# Nanobody substitutions against the ATP synthase epsilon chain

Target, the ATP synthase epsilon chain from unclassified Candidatus Pelagibacter: MEVNIVAPDKIVFSEKNAKLVTLPGMEGNLGIMDKHTPIITFLRPGLIKIEGEINNSFFVTGGVIDFQDDKLNILTDLVFNTNEINSDVVNKLKSEAEEKLKNDNLSDKDIFISNTLINEIENLNFK

Starting nanobody, numbered sequentially along the chain: EVQLVESGGGVVQPGGSLRLSCVASRIDVSTSVMAWYRQTPGNQRDWLATIRGDIWLKYADSVKGRFTVSRDNAKNTVYLQMNSLRPEDTALYYCRDYLDDYWGQGTLVTVSS

Backbone model:
């Protein structure tokens, strides 16, 4: 299947021959393969694993997936290849999420997403 | 083959408004990732906005609050509503099927007194 990771202004990653993509779904990890039924759903912060001839792993801060016609489009504001994550990236993301949590006007969803981001980025950095 | 046809460009005074249309054929706008760009002579195309259905809509900071993207699925059309236009908004405006990399011919917008 084809897999694209898409920021608003650029395509971050593209692969035409992925075998399995594991995604951080809101209700648990979700696996997408060829011939999977069409799906549109939201992502929590977490890891994306793309398995094929070469395996790739990305961290996303949230987003939307769109799977149709054996094409998986991962729409996200912010994504990192895990090979490029360092302590500066971890500290920046953690600080931004913690600063966002100081806002008393956050919705329950925003609180969940921000806390999930902190937990997931900390686990990635120390594993 | 995918075809995208922009229209609605023209000459408008500063502070004015225009609505651009992008009529698509051989793709379904309701399930596509569509984008608007603009280009001035001698420069690269600048990203303005990206839309995927009702679930993902993003704007460049330079147009946020002034430009609005919408769609009409029955007409297979994406719109760019441009308000509070400025002389620096003068450009050739393109729509794009973002992932399949199809572009329209562009429609010219001139903001001049």
């Amino acid at each position: 299947m084809e897999v694209n990771i898409v920021a608003p202004d650029k395509i971050v990653f593209s692969e035409k021959n992925a075998k399995l993509v594991t995604l951080p779904g809101m209700e648990g990890n979700l696996g997408i393969m060829d011939k999977h039924t069409p799906i549109i759903t939201f992502l929590r912060p977490g890891l994306i694993k793309i398995e094929g001839e070469i395996n790739n792993s990305f961290f996303v801060t949230g987003g939307v997936i769109d799977f149709q016609d054996d094409k998986l489009n991962i729409l996200t504001d912010l994504v990192f290849n895990t090979n490029e994550i360092n302590s500066d990236v971890v500290n920046k993301l953690k600080s931004e999420a913690e600063e966002k949590l100081k806002n008393d006007n956050l919705s329950d969803k925003d609180i969940f997403i921000s806390n999930t981001l902190i937990n997931e980025i900390e686990n990635l950095n120390f594993k | 083959e995918v075809q995208l046809v922009e229209s609605g460009g023209g000459v408008v005074q500063p502070g004015g408004s225009l609505r651009l249309s992008c009529v698509a054929s051989r793709i379904d706008v309701s399930t596509s990732v569509m984008a608007w760009y603009r280009q001035t002579p001698g420069n690269q195309r600048d990203w303005l906005a990206t839309i995927r259905g009702d679930i993902w809509l993003k704007y460049a900071d330079s147009v946020k609050g002034r430009f609005t993207v919408s769609r009409d699925n029955a007409k297979n059309t994406v719109y760019l509503q441009m308000n509070s236009l400025r002389p620096e908004d003068t450009a050739l405006y393109y729509c794009r099927d973002y992932l399949d990399d199809y572009w329209g011919q562009g429609t010219l917008v001139t903001v001049s007194s």

All structures and binding outcomes here are computational predictions, untested by experiment.

## I55F

Binder I55, in CDR2, rests against target V64. The phenylalanine variant ranks better and becomes the working design. The ring reaches target I40 as well as V64, and this wider hydrophobic coverage probably outweighs the loss of some CDR3 contacts.

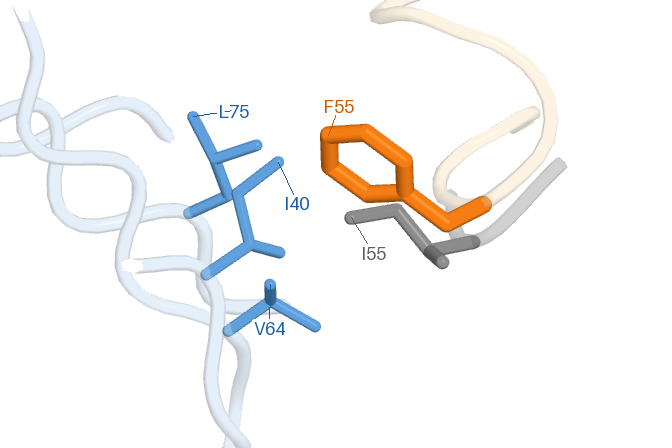
I55F beside target I40, V64 and L75, with the old side chain gray, the new one orange and target residues blue. Here and below, any dashes link polar atoms that lie close in one sampled model; a bond that most other predictions lack is treated as absent in the text.

## F55L

Binder F55 lies across target I40 and V64. Leucine is predicted to diminish binding, so F55 stays. Both neighbors are still contacted and some CDR3 contacts return, which suggests that a flat ring fits this surface better than a branched chain.

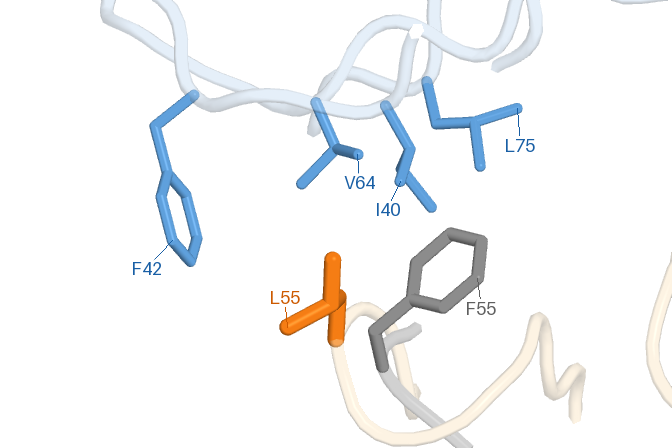
F55L with target I40, F42, V64 and L75.

## V33A

In CDR1, binder V33 grazes target V6 and L75. Alanine ranks far worse, with no reliable binding pose. Such light contacts hardly explain the drop, though valine may fill space or support neighboring binder side chains.

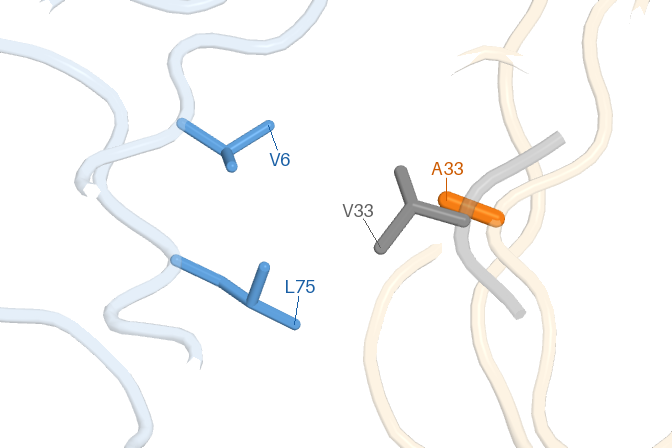
V33A near target V6 and L75.

## T31N

Binder T31, also in CDR1, only brushes target Q68. The substitution is predicted to be neutral and is not kept. Asparagine sits more firmly against Q68, but this contact appears to contribute little.

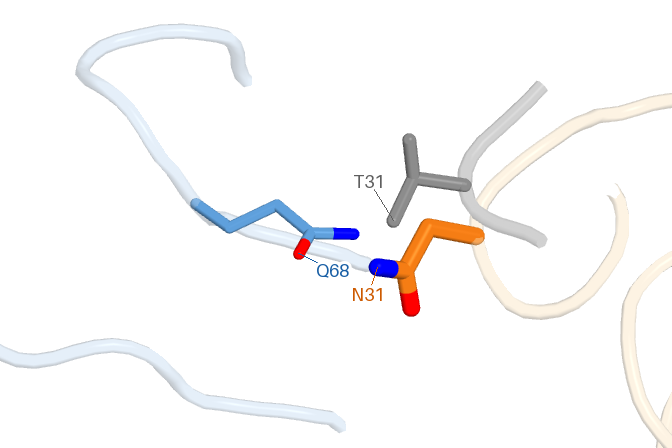
T31N beside target Q68.

## Y98D

Binder Y98, in CDR3, contacts target V6, P8 and D9 and hydrogen-bonds to the backbone of the latter two. Aspartate is predicted to be strongly deleterious, and the complex cannot be modelled with confidence. Removing a hydrophobic surface while placing a negative charge near target D9 is a plausible cause.

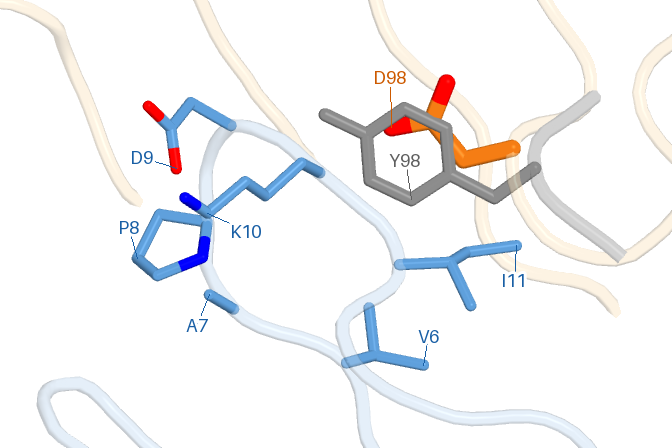
Y98D, overlaid on the earlier design's pose, with the target stretch from V6 to I11.

## R52K

In CDR2, binder R52 forms a salt bridge with target D66 and leans on L75. Lysine ranks about the same, and R52 is retained. Both interactions survive, so either long, positively charged side chain seems to serve.

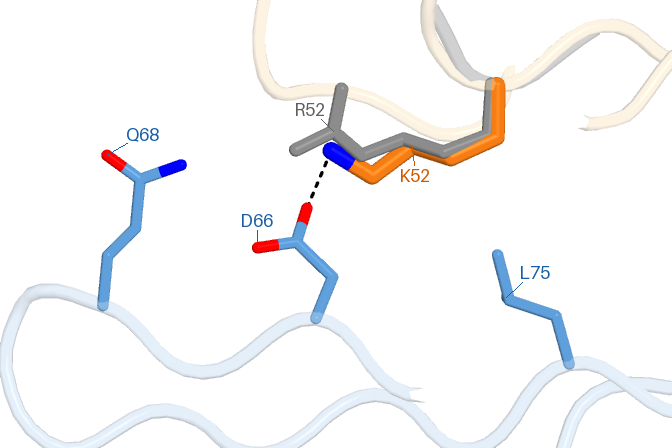
R52K with target D66, Q68 and L75.

## R52L

Leucine replaces the same binder arginine, the partner of target D66 and L75. This variant is expected to be a much weaker binder. The L75 contact remains but the salt bridge is gone. Together with the lysine result, this points to charge as the important property.

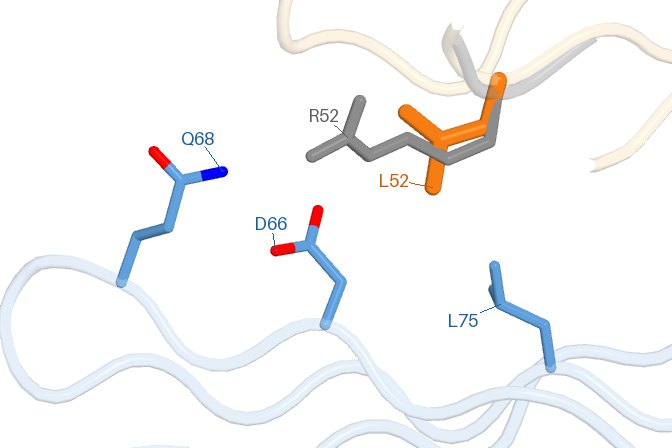
R52L with target D66, Q68 and L75.

## W56F

Binder W56, in CDR2, spreads over target V6, A7, P8, L75 and T76. Phenylalanine is predicted to diminish binding sharply. It keeps P8, L75 and T76 but no longer reaches V6 or A7, suggesting that a single ring is too small for this site.

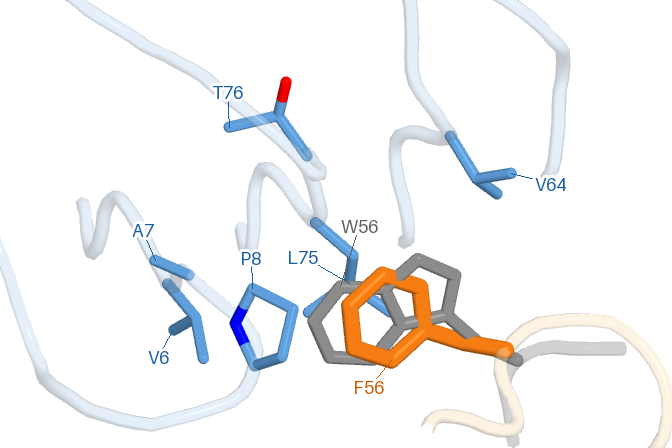
W56F among target V6, A7, P8, V64, L75 and T76.

## F55V

Binder F55 covers target I40 and V64. With valine the design ranks worse, so phenylalanine stays. Valine touches both residues and adds F42, yet more neighbors need not mean a better fit. As with leucine, the missing aromatic face is the likely cost.

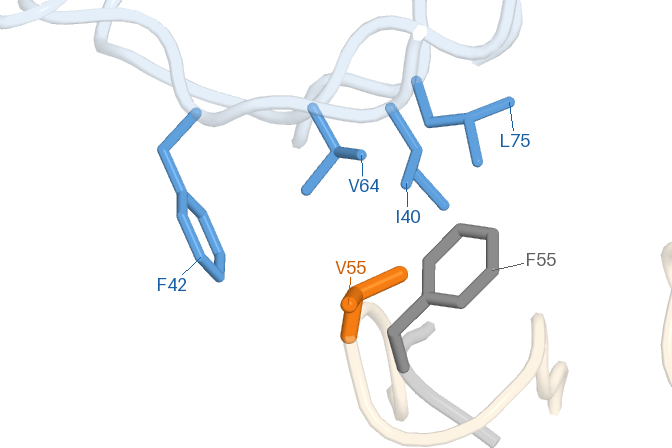
F55V with target I40, F42, V64 and L75.

## K58I

Binder K58, in CDR2, lies against target P8 and forms a salt bridge with D77. Isoleucine is predicted to be highly deleterious and yields no dependable pose. It cannot pair with the aspartate, and its branched shape may also fit poorly beside P8.

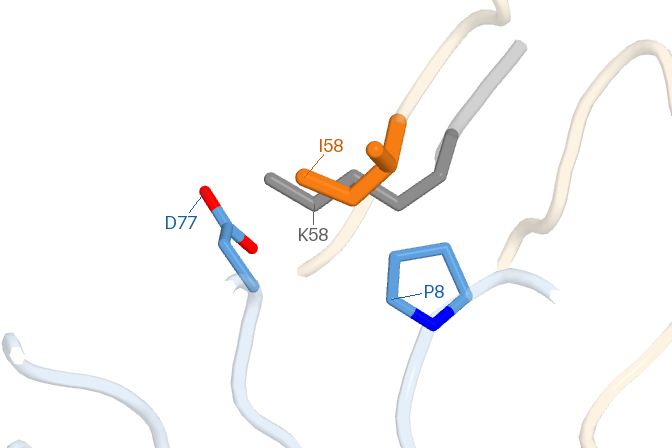
K58I near target P8 and D77.

## V33F

Phenylalanine replaces binder V33, which lightly touches target V6 and L75. The variant ranks far worse. The ring contacts target V6, N73 and L75, but binder W56 loses target T76 and binder L99 loses target N4. The added bulk may displace its neighbors, and with alanine also disfavored, the space appears suited to valine's size.

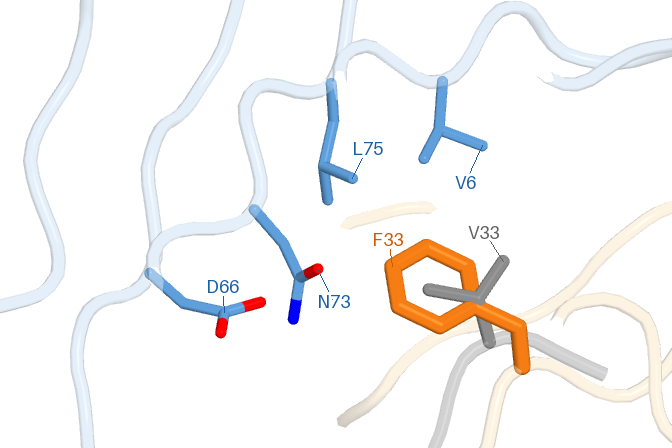
F33 in place of V33, with target V6, D66, N73 and L75.

## T50W

Binder T50, in CDR2, hydrogen-bonds to the backbone of target P8. Tryptophan is expected to make a far weaker binder, and no convincing pose emerges. It removes the hydroxyl and probably crowds the target loop where the two proteins approach closely.

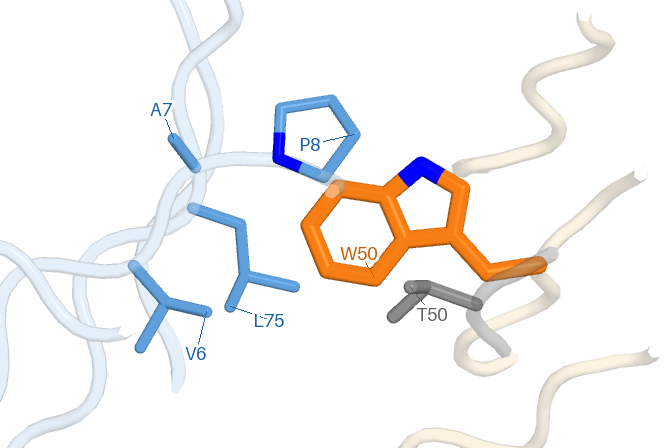
T50W with target V6, A7, P8 and L75.

## Y98L

Binder Y98 sits against target V6, P8 and D9, with hydrogen bonds to the loop's backbone. Leucine is predicted to boost binding greatly, and I55F/Y98L becomes the working design. L98 only skims the target from V6 to I11, while binder F55 gains contact with target D66. The contacts alone do not explain so large a gain. A smaller, uncharged side chain may let the rest of the interface settle better.

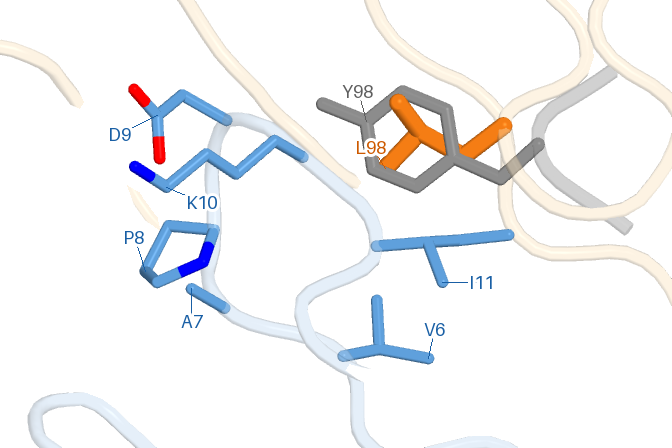
Y98L along the target stretch from V6 to I11.

## W56I

In the working design, binder W56 contacts target A7, P8, L75 and T76. Isoleucine ranks far worse and leaves the pose uncertain. Although hydrophobic, it is probably too small to span the target's P8 loop and L75 strand.

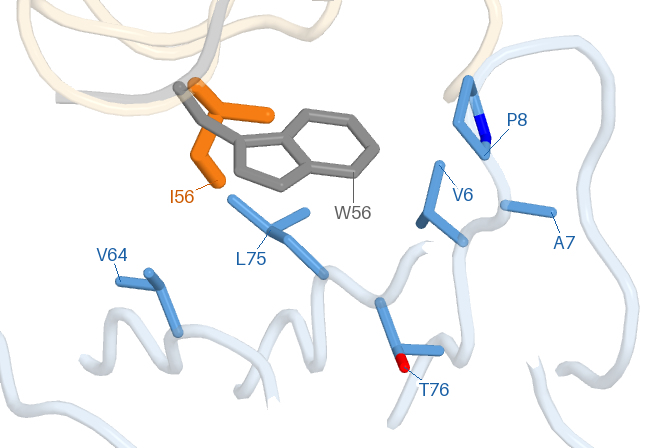
W56I, overlaid on the earlier design's pose, with target V6, A7, P8, V64, L75 and T76.

## L98F

Binder L98 makes glancing contacts from target V6 to I11. Phenylalanine is predicted to be deleterious, so leucine stays. The ring presses on target V6, D9 and K10, while binder framework residue Y37 loses its hydrogen bond to the D9 backbone and binder F55 loses target D66. Like tyrosine, it may be too bulky for the best overall fit.

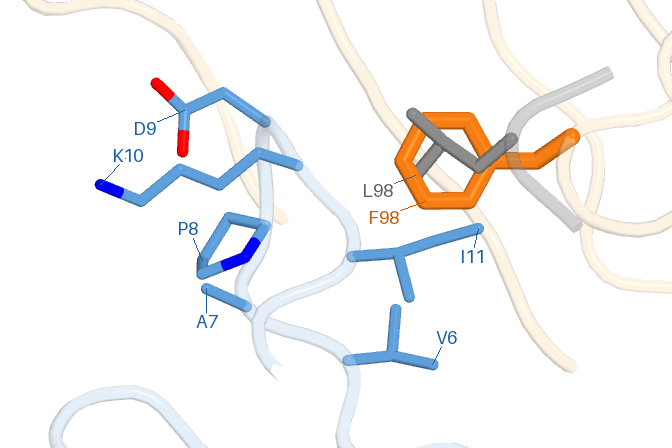
L98F along the target stretch from V6 to I11.

## W56L

Leucine takes the place of binder W56, which bridges target A7 and P8 to L75 and T76. Predicted binding falls steeply, with no trustworthy pose. Every smaller hydrophobic residue tried here fares badly, implying a need for tryptophan's broad ring system.

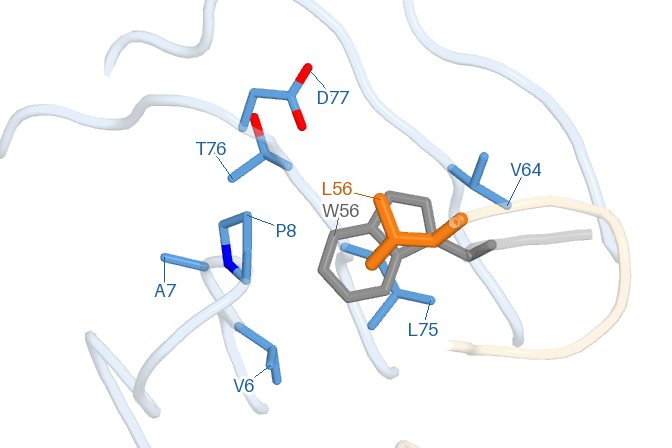
W56L among target V6, A7, P8, V64, L75, T76 and D77.

## K58A

Binder K58 touches target P8 and pairs with D77. The alanine variant is expected to be a weaker binder and is set aside. It keeps the P8 contact but loses the salt bridge, the likely cost. The drop is milder than with isoleucine, although the two were made in different working designs.

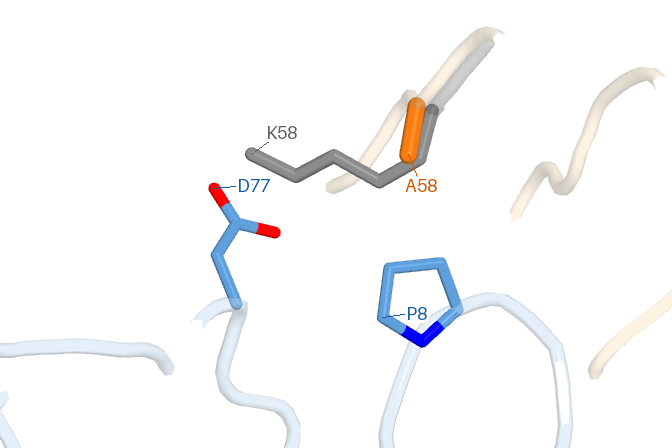
K58A near target P8 and D77.

## F55Y

Binder F55 now contacts target I40, V64 and D66. Tyrosine is predicted to be beneficial and is carried forward. It preserves those contacts, adds L75 and hydrogen-bonds to D66. The hydroxyl appears to satisfy the polar edge of the patch while the ring covers its hydrophobic part.

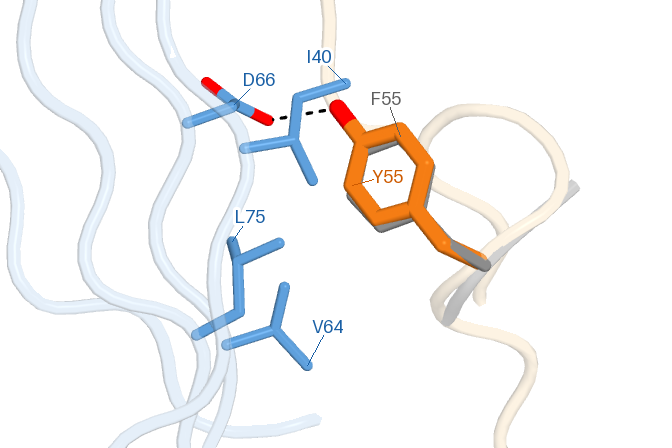
F55Y with target I40, V64, D66 and L75.

## The resulting design

The best design is I55Y/Y98L, which ranks far better than the start and has a confidently predicted interface.

Final sequence: EVQLVESGGGVVQPGGSLRLSCVASRIDVSTSVMAWYRQTPGNQRDWLATIRGDYWLKYADSVKGRFTVSRDNAKNTVYLQMNSLRPEDTALYYCRDLLDDYWGQGTLVTVSS

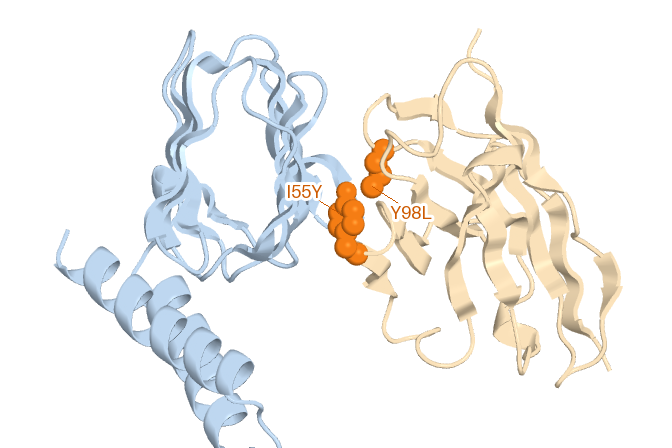
The final complex, with the target pale blue, the binder pale orange and side chains that differ from the start as orange spheres.

## What this target wants

The predictions favor an interface carried largely by binder CDR2. Tryptophan at 56 spans target V6, A7, P8, L75 and T76, and smaller replacements are strongly disfavored. Position 55 prefers an aromatic ring over target I40 and V64, with tyrosine adding a hydrogen bond to D66. Positive charges flank these rings: arginine or lysine at 52 for target D66, and lysine at 58 for target D77.

In the final model, the backbone of the target's P8–D9 loop is held by hydrogen bonds from binder T50 and framework residues Y37 and W47, though the framework pair was never varied. Nearby, the predictions favor modest side chains: valine at 33, threonine at 50 and leucine at 98. Position 31 accepts threonine or asparagine.

The changes to avoid, by these predictions, are removing either salt bridge, shrinking binder positions 33 or 56, returning to an aliphatic residue at 55, placing aromatic bulk at 33, 50 or 98, and putting an acidic residue at 98 beside target D9.